# Side-chain requirements of a minibinder against RecX

A binder for this site on RecX, a regulatory protein from Xanthomonadales, faces a mixed chemical problem. The target's helices expose small and medium nonpolar side chains, which need close cover to exclude water. Around them lie arginines and loop backbone groups, which need polar partners or continued access to solvent. All structures and binding effects reported here are calculated, and none is measured.

The target sequence, which may be one domain of the protein, is: MKAEPTSGKPRRSAYAAAVALLAMREHSRMELEQKLGQRDYPADEIHQALDAMLEAGLLSDERAARARIVSGLRRGHGPARIRQSLQQAGLPADSSMTGDDDEAINWIEQARDVAERKFGTDAPVDYQEWARRARFLQSRGYDTPTIRKALPAVDSSG

The starting binder, 65 residues long, is: QNREEFRDLLRELFRDYRKLARRVERARGKGGGGDDADELADNLARLDRVSPAIDAVLNYLERNQ

Backbone model:
């Protein structure tokens, strides 16, 4: 008895699947374990593939974490959303969120820049507009103290 | 056979590499605003991932003749 080949192509080995995934973007080890497990690869085949990816330099949790932080900052995400992204990938989320130079990210300046790109640099004309801008930043993952420091005050001509 | 699977993967990686290289060349020749700079950085980062992936597949094929 012989198994029929599936249409198109046989399932890739865990090694080839891991290479393809890592060529597309950075992944954490946990992400790859989960993706390959969902494709029903045996655990020992997954671990052997991931160890080979680590040895080849294709797999790095440090690079995966930095990629998620960079992507989040570029998308205007604040610390809460970036932390959630890191946690979903099994990466350290609380004490290690730094920029490229190991400097702490200035979340007030990030929030200010995000708001200025969205709303411009002019002060909000009333509290309704201020609140609208604040809700936008909150949806991006900034906390209230940061938002209050980042947004211009309503109509300073008072 | 595993070799055919890896040849297909290699073909995909070289195709991706050539596509990215052309996009990088166009972006460097034009210079541009912030969107072009972000796209260039993304394409350079992908080239940095695709190159070692190609090397890994080539090494595997050589070891598993």
């Amino acid at each position: 008895m012989k198994a029929e080949p599936t249409s198109g192509k046989p399932r890739r080995s865990a090694y080839a699947a891991a290479v393809a995934l890592l060529a597309m973007r950075e992944h954490s080890r946990m992400e790859l374990e989960q993706k390959l497990g969902q494709r029903d690869y045996p655990a020992d085949e997954i671990h052997q593939a991931l160890d080979a990816m680590l040895e080849a330099g294709l797999l790095s949790d440090e690079r995966a974490a930095r990629a998620r932080i960079v992507s989040g900052l570029r998308r205007g995400h604040g610390p809460a959303r970036i932390r959630q992204s890191l946690q979903q990938a099994g990466l350290p989320a609380d004490s290690s969120m730094t920029g490229d130079d190991d400097e702490a990210i200035n979340w007030i300046e990030q929030a200010r820049d995000v708001a200025e790109r969205k709303f411009g640099t002019d002060a909000p004309v009333d509290y309704q507009e201020w609140a609208r801008r604040a809700r936008f930043l909150q949806s991006r993952g900034y906390d209230t103290p940061t938002i209050r420091k980042a947004l211009p005050a309503v109509d300073s001509s008072g | 056979q595993n070799r055919e699977e890896f040849r297909d993967l290699l073909r995909e990686l070289f195709r991706d590499y050539r596509k990215l290289a052309r996009r990088v060349e166009r972006a460097r020749g034009k210079g541009g605003g912030g969107d072009d700079a972000d796209e260039l950085a993304d394409n350079l980062a992908r080239l940095d991932r695709v190159s070692p992936a190609i090397d890994a597949v080539l090494n595997y094929l050589e070891r598993n003749q």

In the starting model, the binder's first helix lays Phe6 and Leu9 over the target helix bearing Tyr15, Ala16, Val19 and Ala20. Binder Glu5 hydrogen-bonds to target Ser13, and Glu12 forms a salt bridge with target Arg12. On the second helix, Asp42 pairs with target Arg74, Pro52 rests on target Leu58, and Arg49 lies along target Ala23, Arg25 and Glu26 while hydrogen-bonding to the Met24 backbone. Each candidate is made from, and compared with, the current lead, initially this design. All swaps are in the binder.

## Around target Tyr15

Candidate 1 changes phenylalanine 6 to tyrosine and tyrosine 60 to glutamine, and predicted affinity increases. Tyr6 keeps the contact with target Tyr15 but gives up Ala16. From the second helix, Gln60 settles against Tyr15, which the old tyrosine only grazed. Binder Val57 also gains target Val19, while Leu9 loses Ala20. A flexible glutamine may fit beside the target ring more easily than another ring does, although neither swap is tested alone. This candidate becomes the current lead.

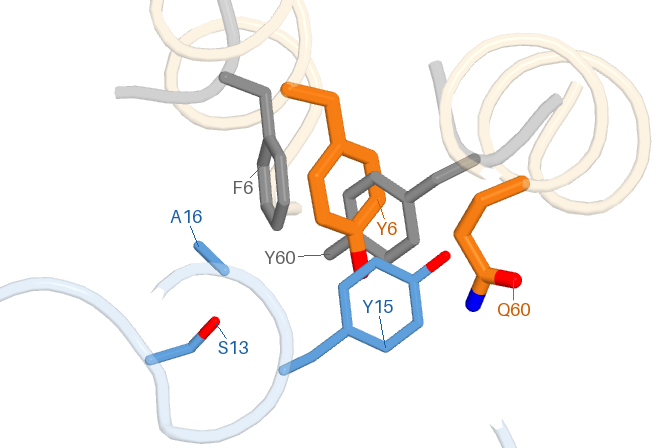
Phenylalanine 6 to tyrosine and tyrosine 60 to glutamine near target Ser13, Tyr15 and Ala16, with old side chains gray, new ones orange and target residues blue. These views use one predicted model apiece and draw its polar contacts as dashes; a bond that most other predictions lack is treated as absent in the text.

Candidate 2, with alanine 56 to threonine and glutamine 60 to phenylalanine, is predicted to be neutral. Thr56 turns a faint contact with target Leu58 into a firm one, and Phe60 meets Tyr15 as the glutamine did. Binder Tyr6 gains a hydrogen bond to target Ser13 and contact with Ala16, and Leu9 regains Ala20, but Glu5 loses Ala16. Position 60 appears to accept a ring after all. The added contacts bring no clear benefit, and the lead is unchanged.

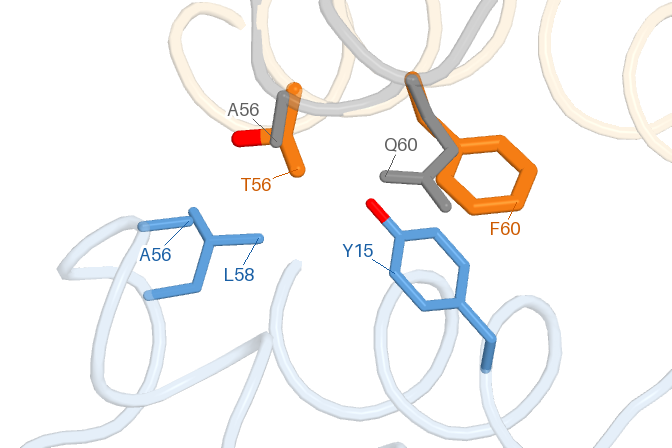
Alanine 56 to threonine and glutamine 60 to phenylalanine beside target Tyr15, Ala56 and Leu58.

## The charged rim and the loop at target Arg25

Candidate 3 swaps glutamate 12 to tryptophan and arginine 49 to aspartate. Computed binding goes down sharply. No reliable bound structure emerges, so only the old contacts can guide interpretation. Tryptophan cannot replace the salt bridge to target Arg12. Aspartate cannot donate the hydrogen bond that Arg49 gives to the Met24 backbone, and it would bring negative charge toward target Glu26. Either loss could matter, and both swaps are dropped.

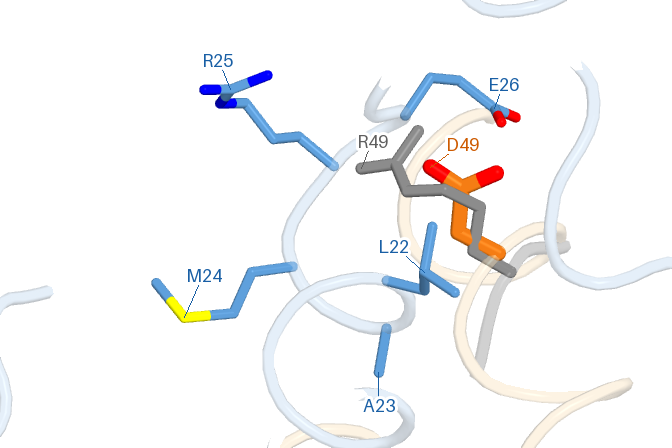
Arginine 49 to aspartate, overlaid on the earlier pose, with target Leu22 through Glu26.

Candidate 4 combines arginine 7 to lysine, tyrosine 17 to glutamate, proline 52 to arginine and arginine 63 to isoleucine. Predicted affinity stays about level. Binder positions 7 and 17, on the first helix, have no lasting target contact before or after, and position 63 loses only a marginal one with target Glu55. Arg52 trades the proline's contact with Leu58 for proximity to the like-charged target Arg63, and binder Arg49 loses Ala23. These peripheral changes seem tolerated as a group, but none is carried forward.

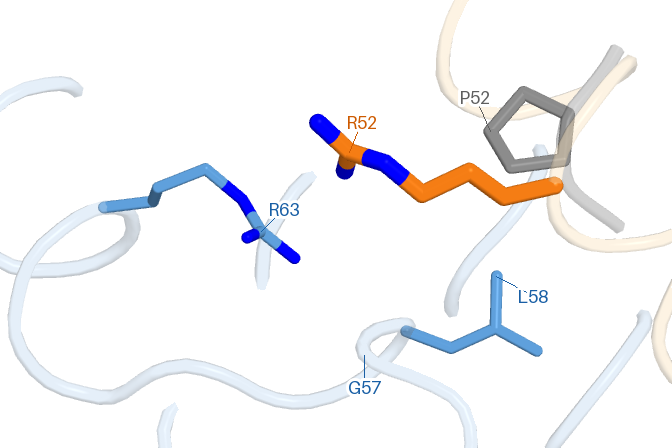
Proline 52 to arginine near target Gly57, Leu58 and Arg63.

## Across the two binder helices

Candidate 5 changes glutamate 5 to proline, leucine 9 to arginine, aspartate 42 to asparagine and arginine 46 to methionine. The set is predicted to be strongly deleterious and is discarded. The complex cannot be modelled with confidence. Proline lacks the carboxylate that bonded to target Ser13, arginine would put charge on nonpolar Ala16 and Val19, and asparagine cannot form the salt bridge to Arg74. Binder Arg46 had only brushed target Ala23 and Met24, making its replacement a less obvious cause.

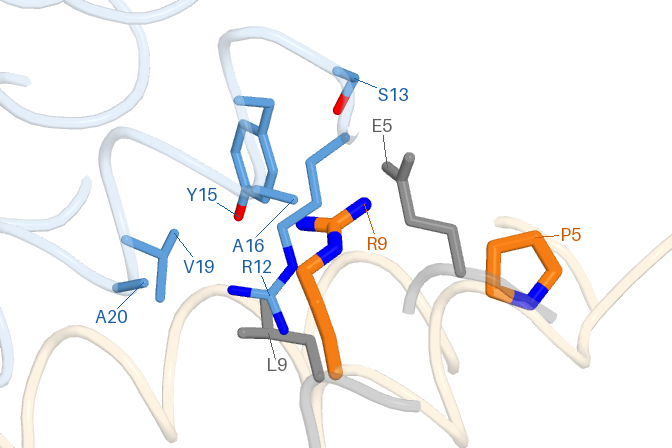
Glutamate 5 to proline and leucine 9 to arginine, superimposed on the earlier pose, with target Arg12, Ser13, Tyr15, Ala16, Val19 and Ala20.

With glutamate 5 to aspartate, aspartate 42 to alanine, arginine 49 to alanine and alanine 53 to leucine, candidate 6 shows a large decrease in predicted affinity. Asp5 touches target Arg12 but no longer bonds to Ser13. Ala42 and Ala49 retain only slight contact with target Arg74 and Glu26, respectively, and binder Val57 loses Val19. There are gains too: Leu53 reaches target Val19, Leu22, Ala23 and Leu58, binder Arg46 bonds to the Leu22 backbone, and Tyr6 and Leu9 recover Ala16 and Ala20. The lost polar interactions probably outweigh these additions, and the lead stands.

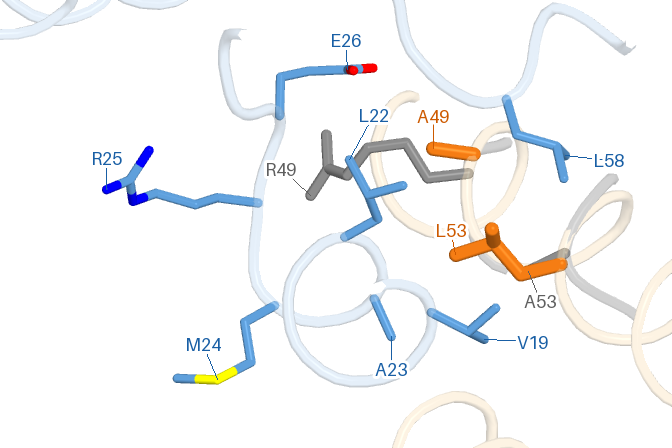
Arginine 49 to alanine and alanine 53 to leucine among target Val19, Leu22 through Glu26, and Leu58.

Candidate 7 carries leucine 9 to methionine and arginine 49 to histidine, and computed binding falls steeply. Its placement on the target is uncertain. Methionine preserves the nonpolar character needed over Ala16 and Val19, though with a different shape. Histidine is shorter than arginine and usually uncharged, so it may fail to reach the target's Met24 backbone. Neither swap is kept.

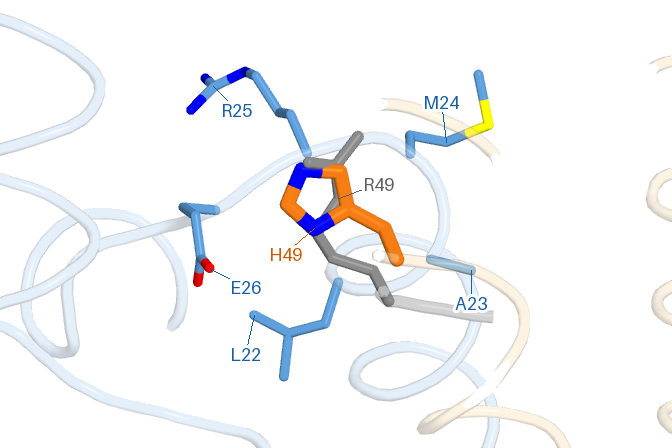
Arginine 49 to histidine beside target Leu22 through Glu26.

Candidate 8 swaps glutamate 5 to glutamine, aspartate 42 to glutamate, arginine 49 to glycine and alanine 56 to serine. Predicted affinity decreases greatly, and the candidate is set aside. It yields no dependable pose. Glutamine could in principle still bond to target Ser13, glutamate could still pair with Arg74, and binder Ala56 had little contact to lose. Glycine is the likeliest liability, since it removes the whole side chain lying along the target loop and tends to destabilize helices.

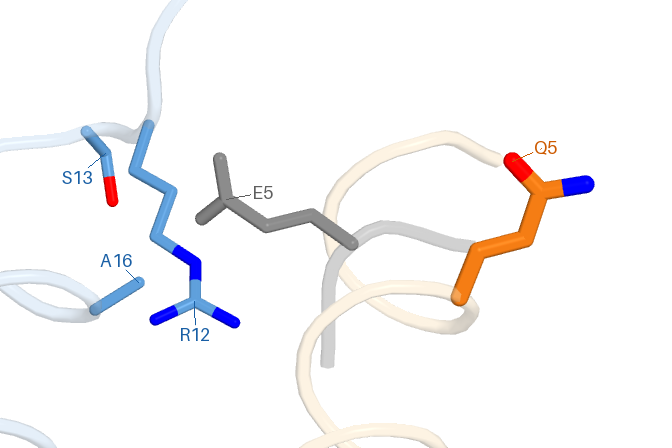
Glutamate 5 to glutamine, placed on the earlier pose, with target Arg12, Ser13 and Ala16.

In candidate 9, the swaps are glutamate 5 to aspartate, aspartate 38 to glutamate, arginine 46 to glutamate and proline 52 to glycine. Together they are predicted to be highly deleterious. Although binder Arg49 is intact, no convincing complex forms. The shorter Asp5 may miss target Ser13, as in candidate 6, and Gly52 has no side chain to offer Leu58. Binder positions 38 and 46 made only glancing contacts, so their share is unclear. The lead is retained.

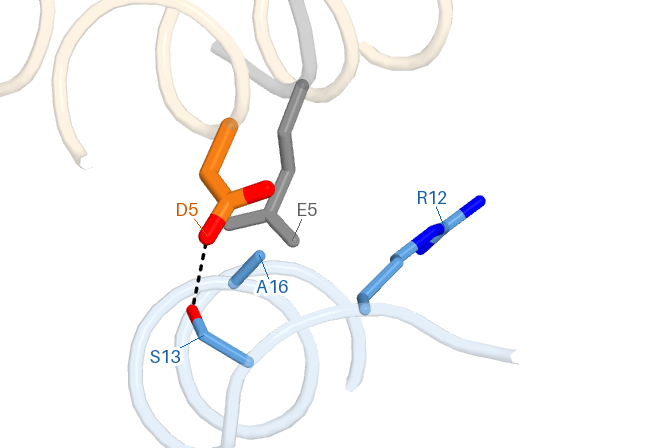
Glutamate 5 to aspartate near target Arg12, Ser13 and Ala16.

Candidate 10 changes tyrosine 6 to phenylalanine, leucine 9 to phenylalanine, aspartate 42 to glutamate and arginine 49 to methionine. Computed binding drops far below that of the lead, which stays in place. The bound arrangement is unresolved. Phe6 already sat against target Tyr15 in the starting design, but a ring at position 9 may crowd Ala16 and Val19. Methionine offers much of arginine's length without its charge or hydrogen-bond donors, which suggests, without isolating the effect, that position 49 needs more than nonpolar bulk.

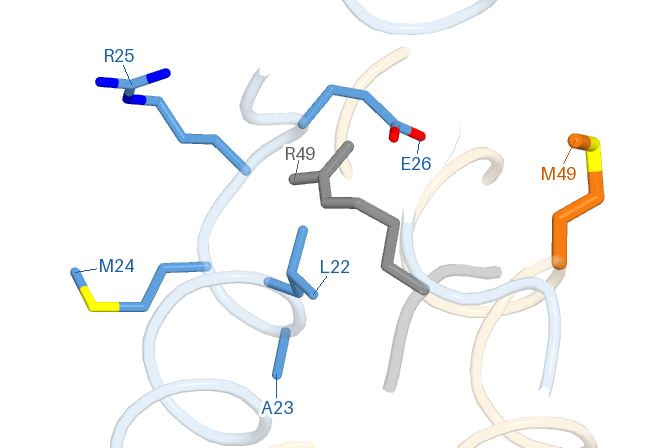
Arginine 49 to methionine, overlaid on the earlier pose, with target Leu22 through Glu26.

Candidate 11 introduces tyrosine 6 to tryptophan, glutamate 12 to aspartate, arginine 49 to glycine and glutamine 60 to arginine, and predicted affinity decreases markedly. The model gives no trustworthy contacts. Both binder residues flanking target Tyr15 grow larger, the acid facing Arg12 shortens, and the side chain serving the Met24 backbone disappears again. The causes cannot be separated, and all four swaps are rejected.

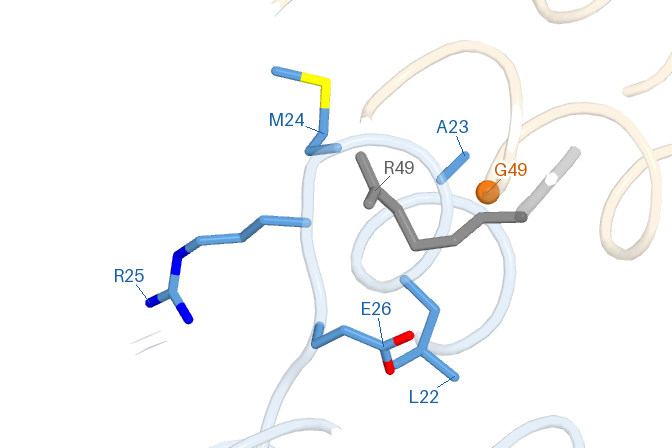
Arginine 49 to glycine beside target Leu22 through Glu26.

## The surface around target Val19 and Leu58

Candidate 12 pairs leucine 9 to proline with alanine 53 to lysine. The pair is predicted to be severely deleterious and is not retained. No well-defined complex is obtained. Proline may distort the first helix where leucine covered target Ala16 and Val19. Lysine would place a charge among target Val19, Ala23 and Leu58, nonpolar residues that the alanine only skimmed.

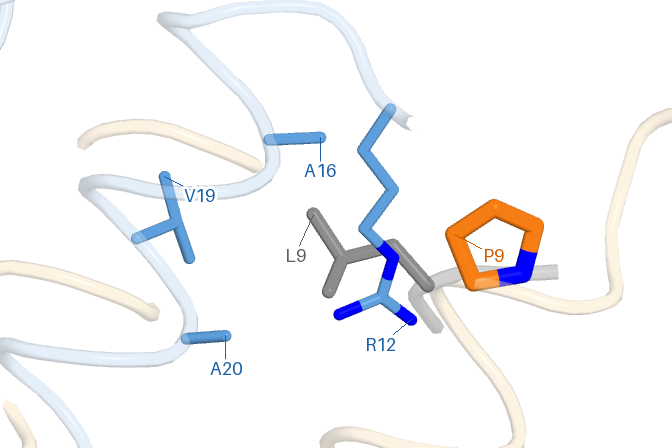
Leucine 9 to proline, superimposed on the earlier pose, with target Arg12, Ala16, Val19 and Ala20.

Candidate 13 combines arginine 46 to histidine, serine 51 to arginine, proline 52 to arginine and alanine 53 to leucine. Computed binding goes up. Leu53 fills the space bounded by target Val19, Leu22, Ala23 and Leu58, and His46 replaces a weak contact with a hydrogen bond to the Ala23 backbone. Binder Leu13 gains Val19 and binder Ala56 closes on Leu58, while Arg49 loses Ala23. Position 51 stays clear of the target, and Arg52 again leaves Leu58 to sit near target Arg63.

Leu53 makes the same contacts as in candidate 6, but Glu5, Asp42 and Arg49 now remain in place. Better nonpolar filling on top of those polar interactions is a plausible explanation, though no single swap can be credited. All four enter the new current lead.

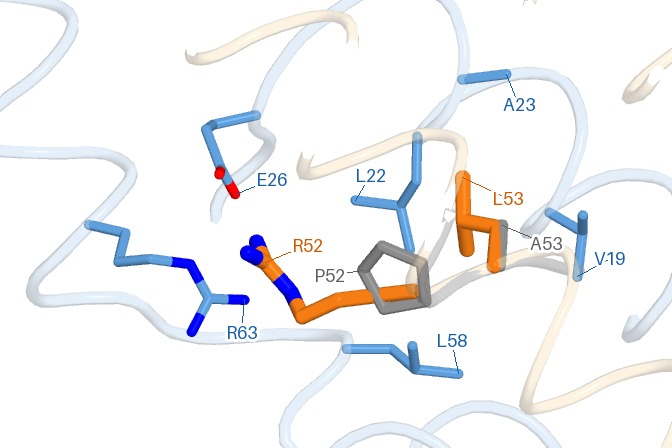
Alanine 53 to leucine and proline 52 to arginine with target Val19, Leu22, Ala23, Glu26, Leu58 and Arg63.

Candidate 14 changes leucine 13 to methionine and arginine 49 to isoleucine, and predicted affinity decreases by a wide margin. Met13 preserves the contact with target Val19. Ile49 touches target Arg63 but abandons Arg25, Glu26 and the hydrogen bonds that the lead's arginine makes to the Leu22 and Met24 backbones. Binder Asp38 and Asp42 also lose their salt bridges to target Arg74. New contacts from Glu5, Leu9 and His46 to target Arg12, Ala20 and Arg25, respectively, do not compensate. Arg49 may therefore help position the second helix, and the lead keeps both original residues.

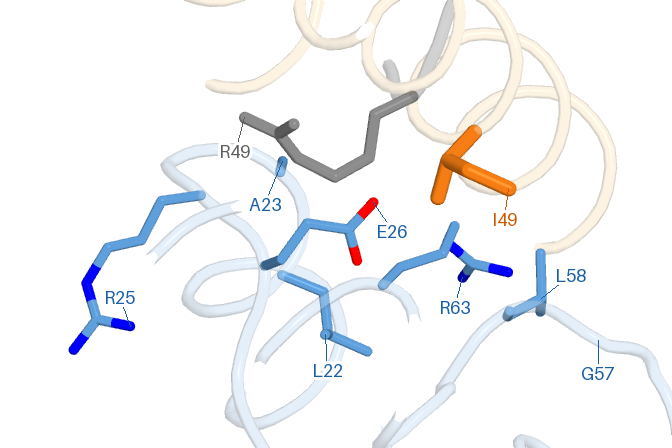
Arginine 49 to isoleucine with target Leu22, Ala23, Arg25, Glu26, Gly57, Leu58 and Arg63.

For candidate 15, leucine 9 to arginine and aspartate 16 to glutamate, computed binding goes down steeply. The binder finds no credible position. Its Asp16 scarcely reached target Ala23, and that swap preserves charge. The more probable cause is arginine over nonpolar Ala16 and Val19, close to the target's own Arg12. The lead is unchanged.

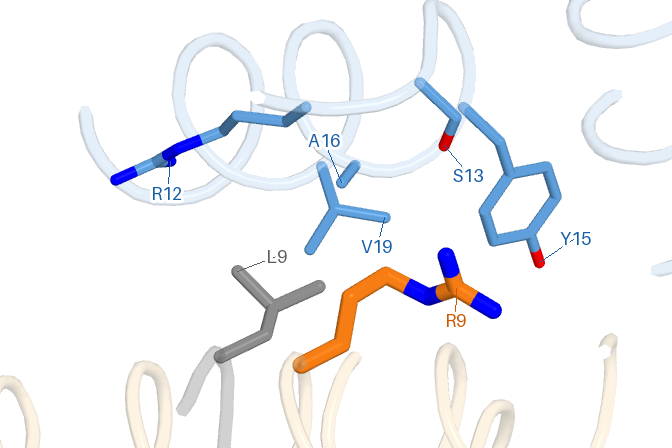
Leucine 9 to arginine near target Arg12, Ser13, Tyr15, Ala16 and Val19.

Candidate 16 swaps aspartate 42 to asparagine, arginine 52 to tyrosine, leucine 53 to tyrosine and alanine 56 to serine. It is predicted to be strongly deleterious and is dropped. Its binding geometry cannot be established. Removing the like charge near target Arg63 might be expected to help. However, Asn42 forfeits a salt bridge to Arg74, Tyr53 may overfill the space that leucine occupied, and Ser56 brings a hydroxyl toward nonpolar Leu58.

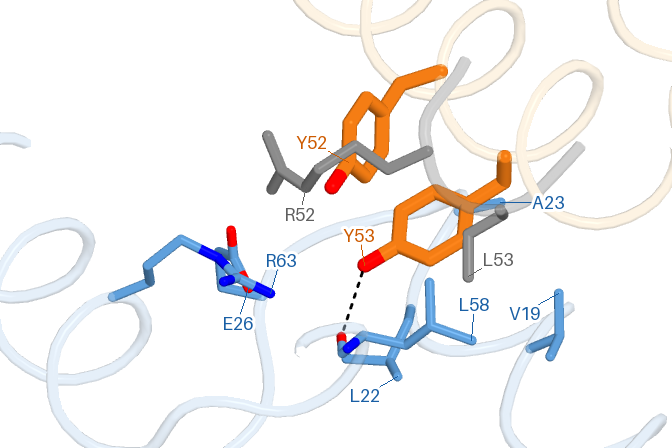
Leucine 53 to tyrosine and arginine 52 to tyrosine with target Val19, Leu22, Ala23, Glu26, Leu58 and Arg63.

Candidate 17 changes arginine 52 to asparagine and leucine 53 to tryptophan. Predicted affinity decreases heavily, and the lead remains. The modelled complex is again unreliable. Position 52 has accepted both proline and arginine, so suspicion falls mainly on tryptophan, whose rigid double ring may not fit between target Val19, Leu22, Ala23 and Leu58.

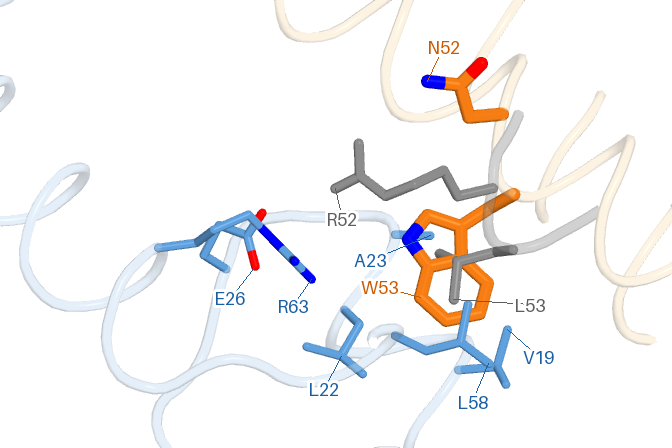
Leucine 53 to tryptophan and arginine 52 to asparagine with target Val19, Leu22, Ala23, Glu26, Leu58 and Arg63.

## The interface as a whole

Candidate 13 is the best design overall, with a confidently modelled interface and much higher predicted affinity than the start. It carries Tyr6 and Gln60 from candidate 1, together with His46, Arg51, Arg52 and Leu53.

Its sequence is: QNREEYRDLLRELFRDYRKLARRVERARGKGGGGDDADELADNLAHLDRVRRLIDAVLNQLERNQ

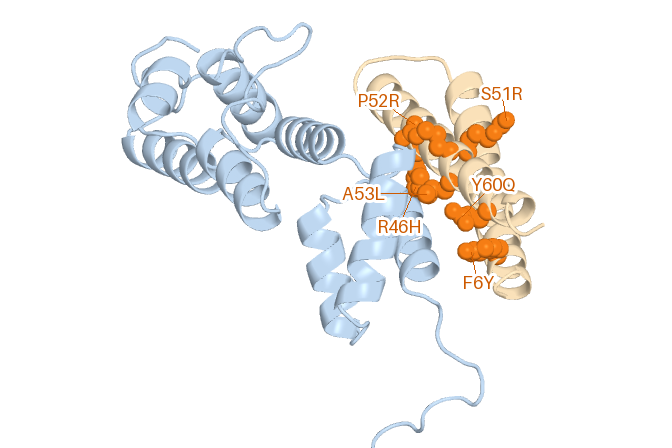
The final complex, with the target pale blue, the binder pale orange and side chains that differ from the start as orange spheres.

The predictions favor an aliphatic center. Binder Leu9 covers target Ala16 and Val19, while Leu53 sits among Val19, Leu22, Ala23 and Leu58, supported by binder Leu13, Ala56 and Val57. Target Tyr15 is flanked by a tyrosine or phenylalanine at position 6 and a glutamine or phenylalanine at position 60.

Around this center, they favor specific polar partners. Binder Arg49 donates hydrogen bonds to the target's Leu22 and Met24 backbones, and His46 bonds to that of Ala23. Glu5 serves target Ser13, Glu12 pairs with Arg12, and Asp38 and Asp42 pair with Arg74. Binder positions 7, 17, 51 and 63 appear more permissive, and a like charge at 52 is tolerated.

Because swaps are always combined, the cautions are inferences. Every candidate that replaces Arg49 shows a large loss in computed binding, as does every one that replaces Glu5, Leu9, Glu12 or Asp42. The predictions favor keeping these residues, and avoiding charge or aromatic bulk at positions 9 and 53.